Q: The target is a plasmid stabilization system protein from Desulfovibrionaceae, and the binder is a nanobody, numbered sequentially along its chain.

Target: MQIRFSPESVEDLKCLYEFIAEHDMDAARATALNLKSAINRFADFPHIGHPLDDLVGVREFVFGRYVIRYMVKEGFVYVLRVWHGREDR

Starting design: QVQLVESGGGVVQPGRSLRLSCAASGFTISDNFMGWYRQAPGKQRELVARIFSLLDVTNYADSVKGRFTISRDNSKNTMYLQMNSLKPEDTAVYYCAAEVYSGSSGRYEYWGQGTQVTVSS

Co-folded model of the target and the binder:
Amino acid sequence: MQIRFSPESVEDLKCLYEFIAEHDMDAARATALNLKSAINRFADFPHIGHPLDDLVGVREFVFGRYVIRYMVKEGFVYVLRVWHGREDR
Amino acid sequence: QVQLVESGGGVVQPGRSLRLSCAASGFTISDNFMGWYRQAPGKQRELVARIFSLLDVTNYADSVKGRFTISRDNSKNTMYLQMNSLKPEDTAVYYCAAEVYSGSSGRYEYWGQGTQVTVSS
């Protein structure tokens, strides 16, 4: 199953990368790669995230301090947002 | 010392293909956001495609989805734009751009000189 990224999720990844890279370039790379690796598992396990009661067809997966919001569409997983957990509180 | 050099533009008939190249020097493309932009005469420059090379994550303008593919070859430090099924509306100067991070010096935006693509009968 393919994985596609919304424009908003690409911007979320850019902002997350930039925020960490200001202080630690190696940590920024590692975090980005680990997040992508976690997202890549949606291709094999599209229902691994928890469904949202108020948003039909939308799921969230928690990876460390990050929340990945996505949908399972016909033929692909569509990543909607990537947030740091504190921003949800 | 950062330099972006586009190549591969030309004049082609509608329905044909071109591949643009953007050779980068002075930084490693693997850690940076890069993209292709275009500007037709009398129009504003618009985003065509962008890539986060580290993750191979991409976006496309709606007008080019399914026809254009952005890619990169990290070993050649080069980004590409494969343009298939070209239309007269794709006629423009195509620019590559990069956002380069320089530690405490911050973020800098760099642009190539542009390469002309003309699609006409």
């Amino acid at each position: 199953m393919q994985i596609r990224f919304s424009p908003e999720s690409v911007e979320d990844l850019k902002c997350l990368y930039e925020f960490i890279a200001e202080h630690d370039m190696d940590a920024a790379r590692a975090t980005a790669l680990n997040l992508k690796s976690a997202i890549n598992r949606f291709a094999d396990f599209p229902h691994i995230g928890h469904p949202l009661d108020d948003l039909v067809g939308v799921r969230e997966f928690v990876f460390g301090r990050y929340v990945i919001r996505y949908m399972v569409k016909e033929g692909f997983v569509y990543v909607l947002r990537v947030w740091h957990g504190r921003e949800d509180r | 010392q950062v330099q972006l050099v586009e190549s591969g533009g030309g004049v082609v008939q509608p329905g044909r293909s071109l591949r643009l190249s953007c050779a980068a020097s002075g930084f490693t493309i693997s850690d940076n956001f890069m993209g292709w932009y275009r500007q037709a005469p009398g129009k504003q420059r618009e985003l065509v495609a962008r890539i986060f090379s580290l993750l191979d994550v991409t976006n496309y303008a709606d007008s080019v989805k399914g026809r254009f593919t952005i890619s990169r070859d990290n070993s050649k430090n080069t980004m590409y734009l494969q343009m298939n099924s070209l239309k007269p509306e794709d006629t423009a100067v195509y620019y590559c751009a990069a956002e380069v991070y320089s530690g405490s010096s911050g973020r800098y935006e760099y642009w190539g000189q542009g390469t002309q693509v003309t699609v006409s009968s």

How does this design sit?

A: All structures and binding outcomes here come from computation, not measurement. The nanobody covers a mostly helical surface. In CDR2, F52, L54, L55 and V57 lie against target residues including V10, Y17, A32 and L33. Binder D31, R50, E99 and R107 form salt bridges with target R29, E11, K14 and E18, respectively.

Q: The first round changes F to L at position 33, in CDR1, where the ring rests on target K14. What happens?

A: The variant is predicted to bind more tightly and becomes the working design. Leucine keeps that contact, binder F52 reaches target L13, and binder R50 no longer sits near the like-charged target K14. The smaller side chain may let its neighbours settle better.

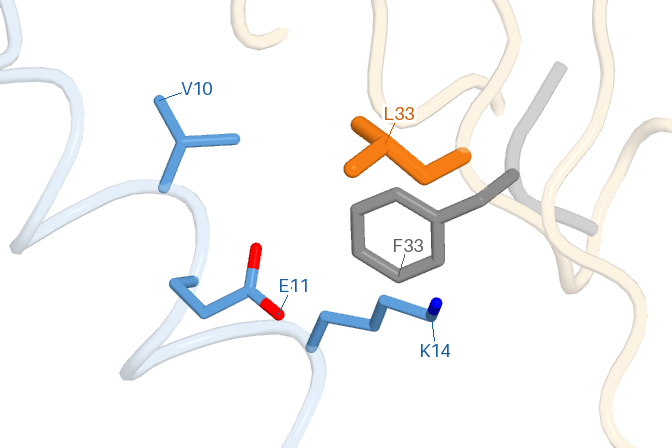
F to L at position 33, with the old side chain gray, the new one orange, and target V10, E11 and K14 blue. Dashes in these pictures mark polar contacts in a single prediction; the discussion ignores those that don't recur across predictions.

Q: Binder L54 touches target Y17 and R29. What about L to R at position 54?

A: That is expected to reduce affinity sharply, so leucine stays. No reliable pose emerges, perhaps because arginine brings positive charge beside target R29.

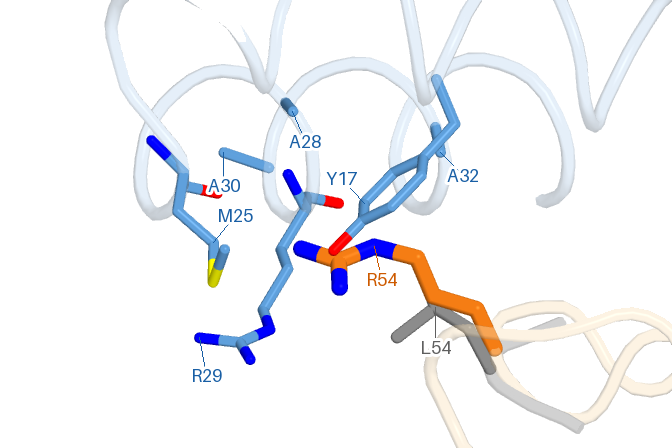
L to R at position 54, overlaid on the earlier pose near target Y17, R29 and A32.

Q: And D to N at position 31? The aspartate hydrogen-bonds to target Y17 and pairs with target R29.

A: Binding is predicted to be weaker, and aspartate is kept. Asparagine only grazes both partners. It is similar in size but neutral, which suggests that the charge matters.

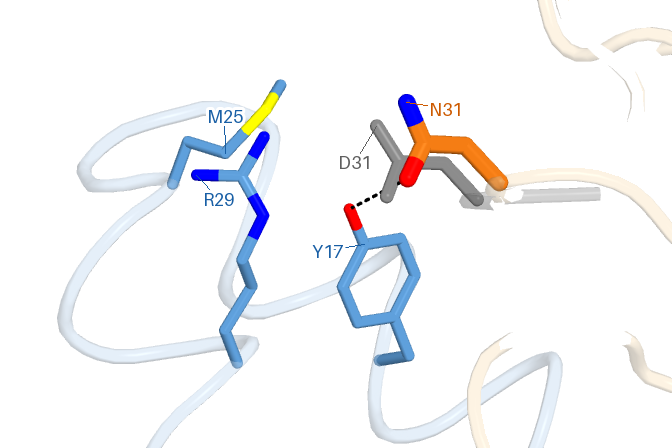
D to N at position 31, with target Y17, M25 and R29.

Q: In CDR3, G103 has no lasting target contact. How does G to E at position 103 fare?

A: It is predicted to be harmless but no improvement, so it is not carried forward. Glutamate merely brushes target E22, probably too lightly to matter.

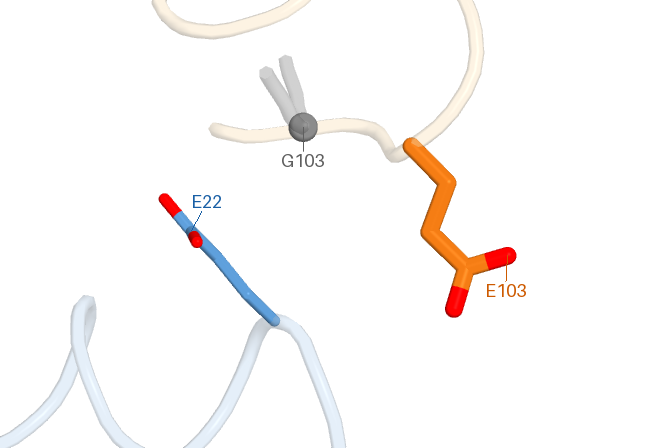
G to E at position 103, with target E22.

Q: Next is R to Y at position 107, where arginine bridges to target E18 but lies near the positive target K14.

A: This substitution is predicted to be harmful and is dropped. Tyrosine hardly reaches target K14. Losing the salt bridge apparently outweighs any relief from repulsion.

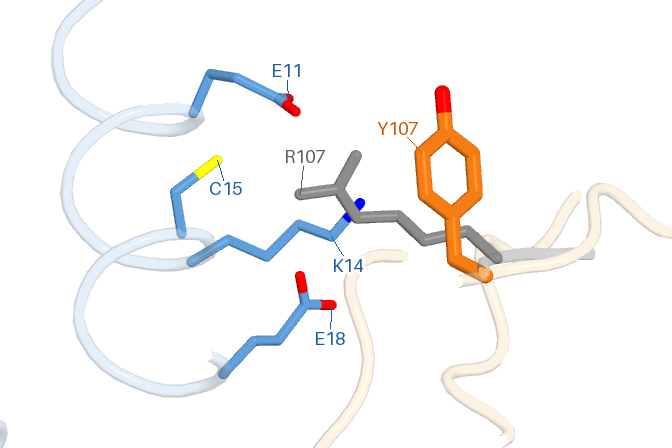
R to Y at position 107, with target E11, K14, C15 and E18.

Q: What about V to G at position 100 together with G to P at position 103? Neither old residue steadily touches the target.

A: The pair is expected to enhance affinity, and both enter the working design. Glycine skims target E18 and proline makes no stable contact, but binder E99 now leans on target K14 and binder R107 pairs with target E22. CDR3 may be reshaped, though neither substitution can be credited alone.

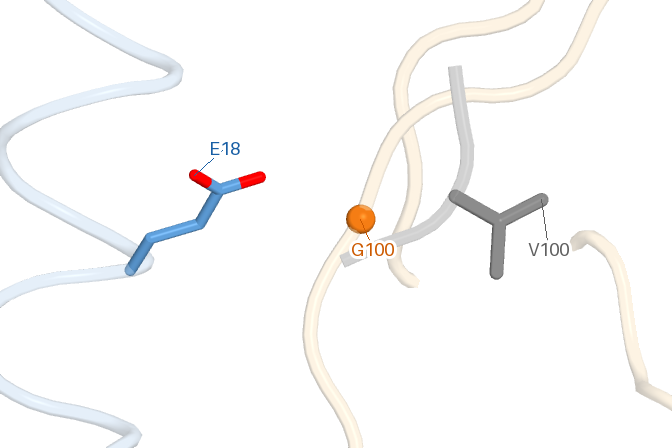
V to G at position 100, with target E18.

Q: Another round combines L to F at position 54 and Y to F at position 101. The leucine touches target Y17, R29 and L33, and the tyrosine target A21 and E22.

A: This variant is predicted to bind more weakly, so neither is kept. Binder F54 adds target A32, binder F101 trades target A21 for E18, and binder R107 loses its bridge to target E22. Either the added bulk or the missing hydroxyl could be responsible.

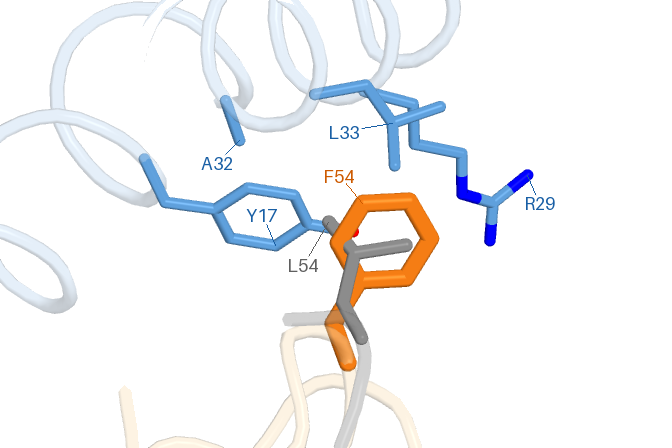
L to F at position 54, with target Y17, R29, A32 and L33.

Q: Binder G100 only skims target E18. What does G to R at position 100 do?

A: It is expected to reduce affinity, and glycine remains. Arginine finds no steady partner, binder N59 loses a hydrogen bond to the backbone of target F5, and binder Y101 leaves target A21. A side chain here may disturb how the loop sits.

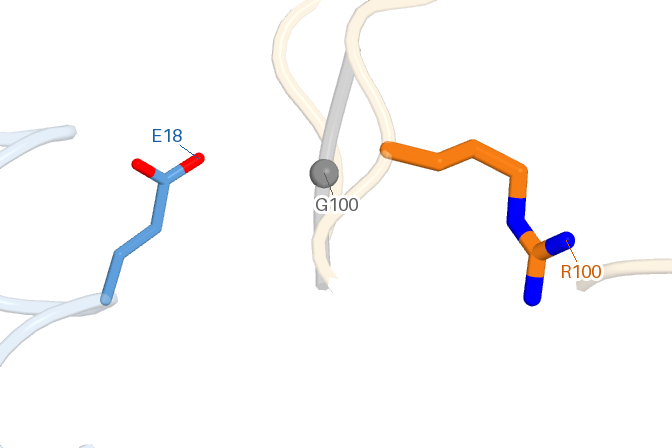
G to R at position 100, with target E18.

Q: And Y to D at position 101, replacing the ring that lies on target A21 and E22?

A: The prediction is weaker binding, so tyrosine stays. Aspartate gives up that packing and sits near target E18, where the negative charges probably repel.

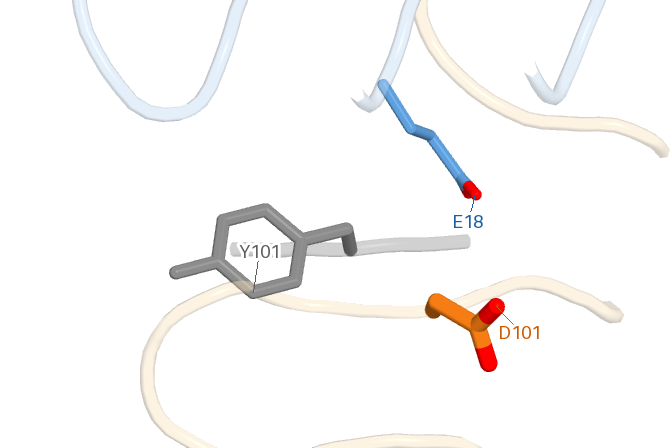
Y to D at position 101 near target E18, with the old binder overlaid on the new pose.

Q: Binder N32 makes no consistent target contact. What comes of N to S at position 32?

A: Serine is predicted to be helpful and joins the working design. It has no steady contact either, while binder P103 gains target M25 and binder F52 loses target K14. These shifts do not clearly explain the gain.

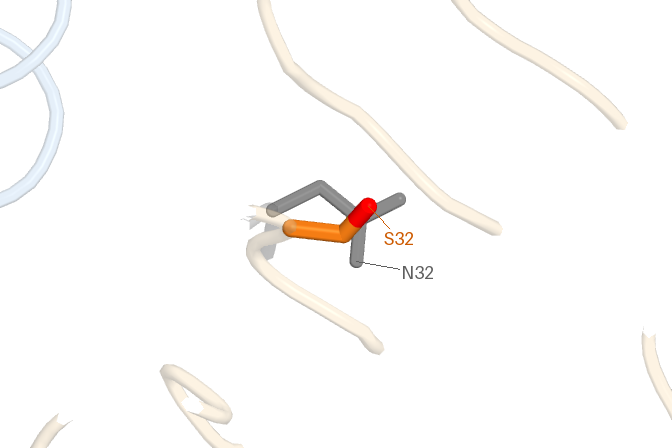
N to S at position 32, with no target residue close enough to draw.

Q: What about G to E at position 100, where glycine still grazes target E18?

A: This is predicted to be harmful and is set aside. Glutamate puts like charge beside target E18, and binder E99 loses its salt bridge to target K14. Repulsion may add to the cost of replacing glycine.

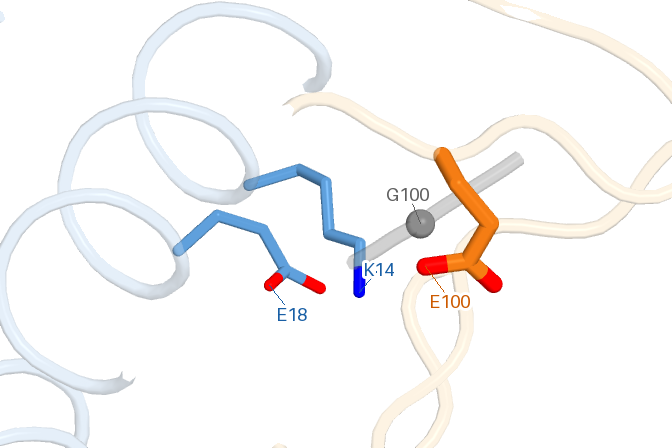
G to E at position 100 near target K14 and E18, with the old binder overlaid on the new pose.

Q: And G to H at position 100, from that same glycine?

A: Histidine is expected to reduce affinity too, leaving the working design unchanged. It makes no lasting contact, and binder E99 stops packing against target K14. With three different side chains disfavored, the loop likely needs glycine's smallness or flexibility.

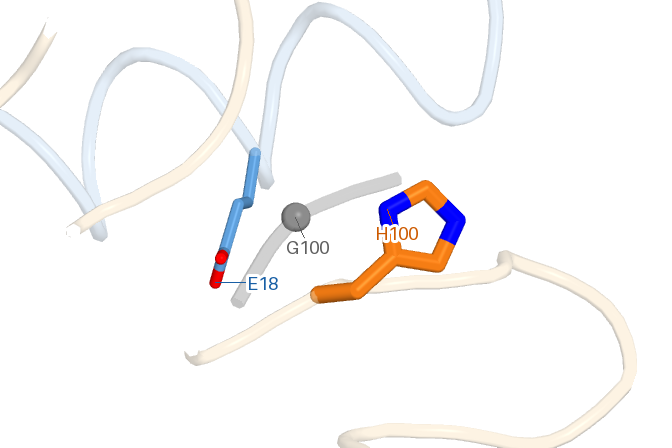
G to H at position 100, with target E18.

Q: Binder F52 rests on target L13 and Y17. How does F to R at position 52 turn out?

A: The variant is predicted to bind far more weakly and is discarded. It cannot be placed with confidence, plausibly because a charged group suits this hydrophobic patch poorly.

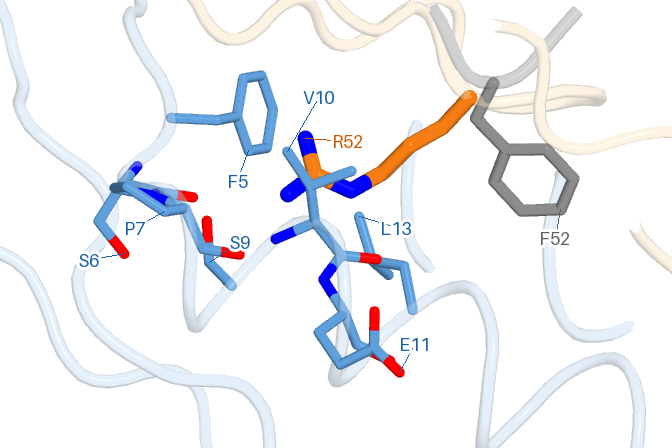
F to R at position 52, overlaid on the earlier pose near target F5, V10 and L13.

Q: Now S to N at position 32 comes with L to I at position 33. The serine has no steady partner, and the leucine touches target V10 and K14.

A: Together they are predicted to be very harmful, and neither is adopted. Isoleucine holds only target K14, and binder D31 loses target Y17. Undoing the serine probably costs something, and isoleucine's branching near the backbone may cost more, but its share is not isolated.

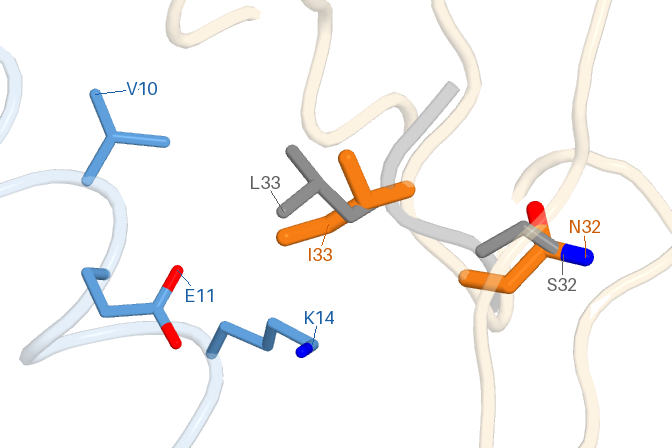
S to N at position 32 and L to I at position 33, with target V10, E11 and K14.

Q: What of F to V at position 52 with Y to R at position 101? The first ring covers target L13 and Y17, the second target A21 and E22.

A: A large reduction in affinity is expected, so both rings stay. Arginine gains a salt bridge to target E22, but valine only brushes target V10. Lost aromatic packing may outweigh the new bridge, though the two effects cannot be separated.

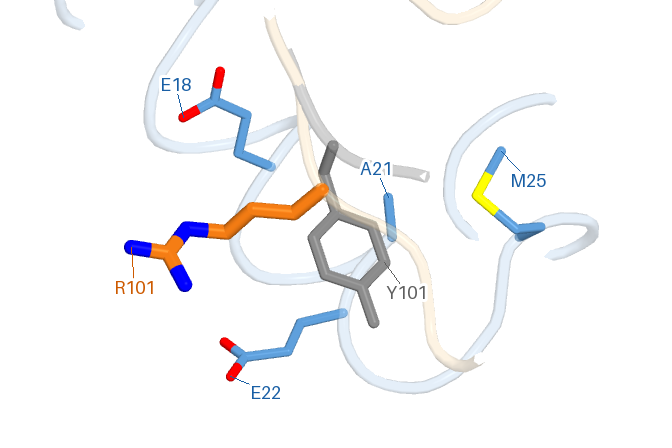
Y to R at position 101, with target E18, A21, E22 and M25.

Q: And L to Y at position 33, where leucine meets target V10 and K14?

A: This design is predicted to bind much more weakly, so leucine is retained. Tyrosine touches the same two residues, so the contacts alone do not explain it. As with the original phenylalanine, a ring may fit less well.

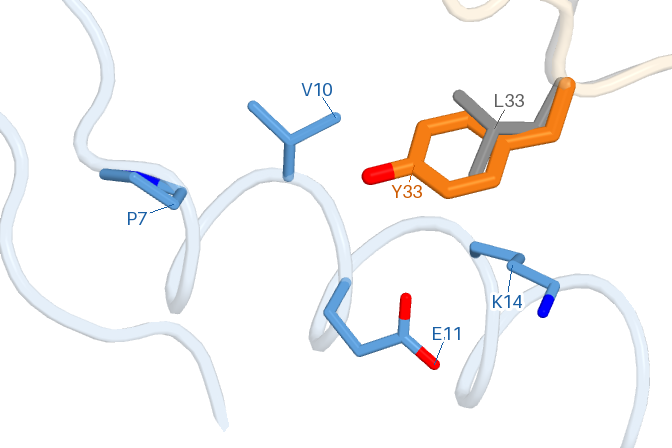
L to Y at position 33, with target P7, V10, E11 and K14.

Q: Binder L55 nestles among target L13, A32, L33 and K36, with a backbone hydrogen bond to that lysine. What about L to Q at position 55?

A: Glutamine is expected to reduce affinity greatly and is not kept. No dependable pose results, suggesting that this largely nonpolar patch does not accommodate a polar amide.

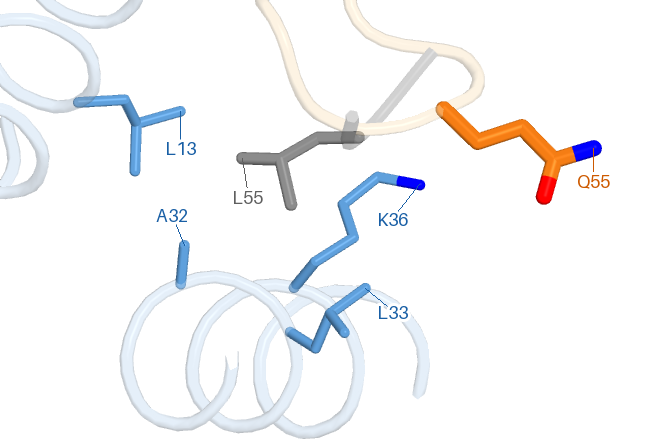
L to Q at position 55, overlaid on the earlier pose near target L13, A32, L33 and K36.

Q: Which design comes out best overall?

A: It is this one: QVQLVESGGGVVQPGRSLRLSCAASGFTISDSLMGWYRQAPGKQRELVARIFSLLDVTNYADSVKGRFTISRDNSKNTMYLQMNSLKPEDTAVYYCAAEGYSPSSGRYEYWGQGTQVTVSS

It carries N to S at position 32, F to L at position 33, V to G at position 100 and G to P at position 103. It is predicted to bind far more tightly than the starting design, with a confidently modelled interface.

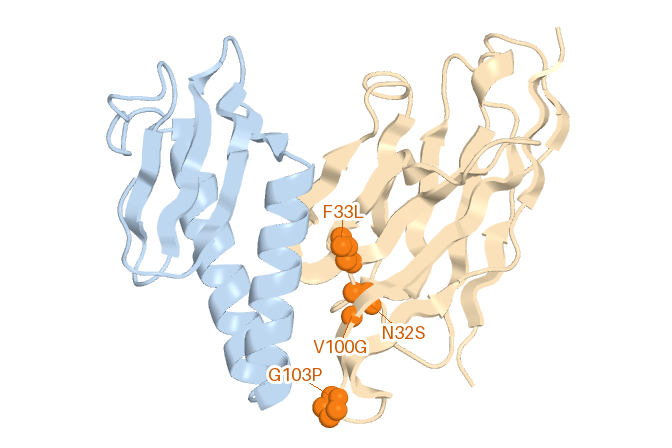
The final complex, with the target pale blue, the binder pale orange and the side chains that differ from the start as orange spheres.

Q: So what does this target want from a binder?

A: The predictions favor a hydrophobic core, with binder F52, L54 and L55 against target L13, Y17, A32 and L33. Around it, they favor an acid at binder position 31 for target R29, leucine at 33 for target V10 and K14, and tyrosine at 101 for target A21 and E22. Binder R50 and E99 keep salt bridges to target E11 and K14, though neither is varied. Arginine is preferred to tyrosine at 107, even though its salt bridges are absent from the final model. Serine at 32 and the pairing of glycine at 100 with proline at 103 seem to help mostly indirectly.

The predictions disfavor charged or polar side chains in the core, rings at binder position 33, bulky replacements for glycine at 100, and acids close to target E18.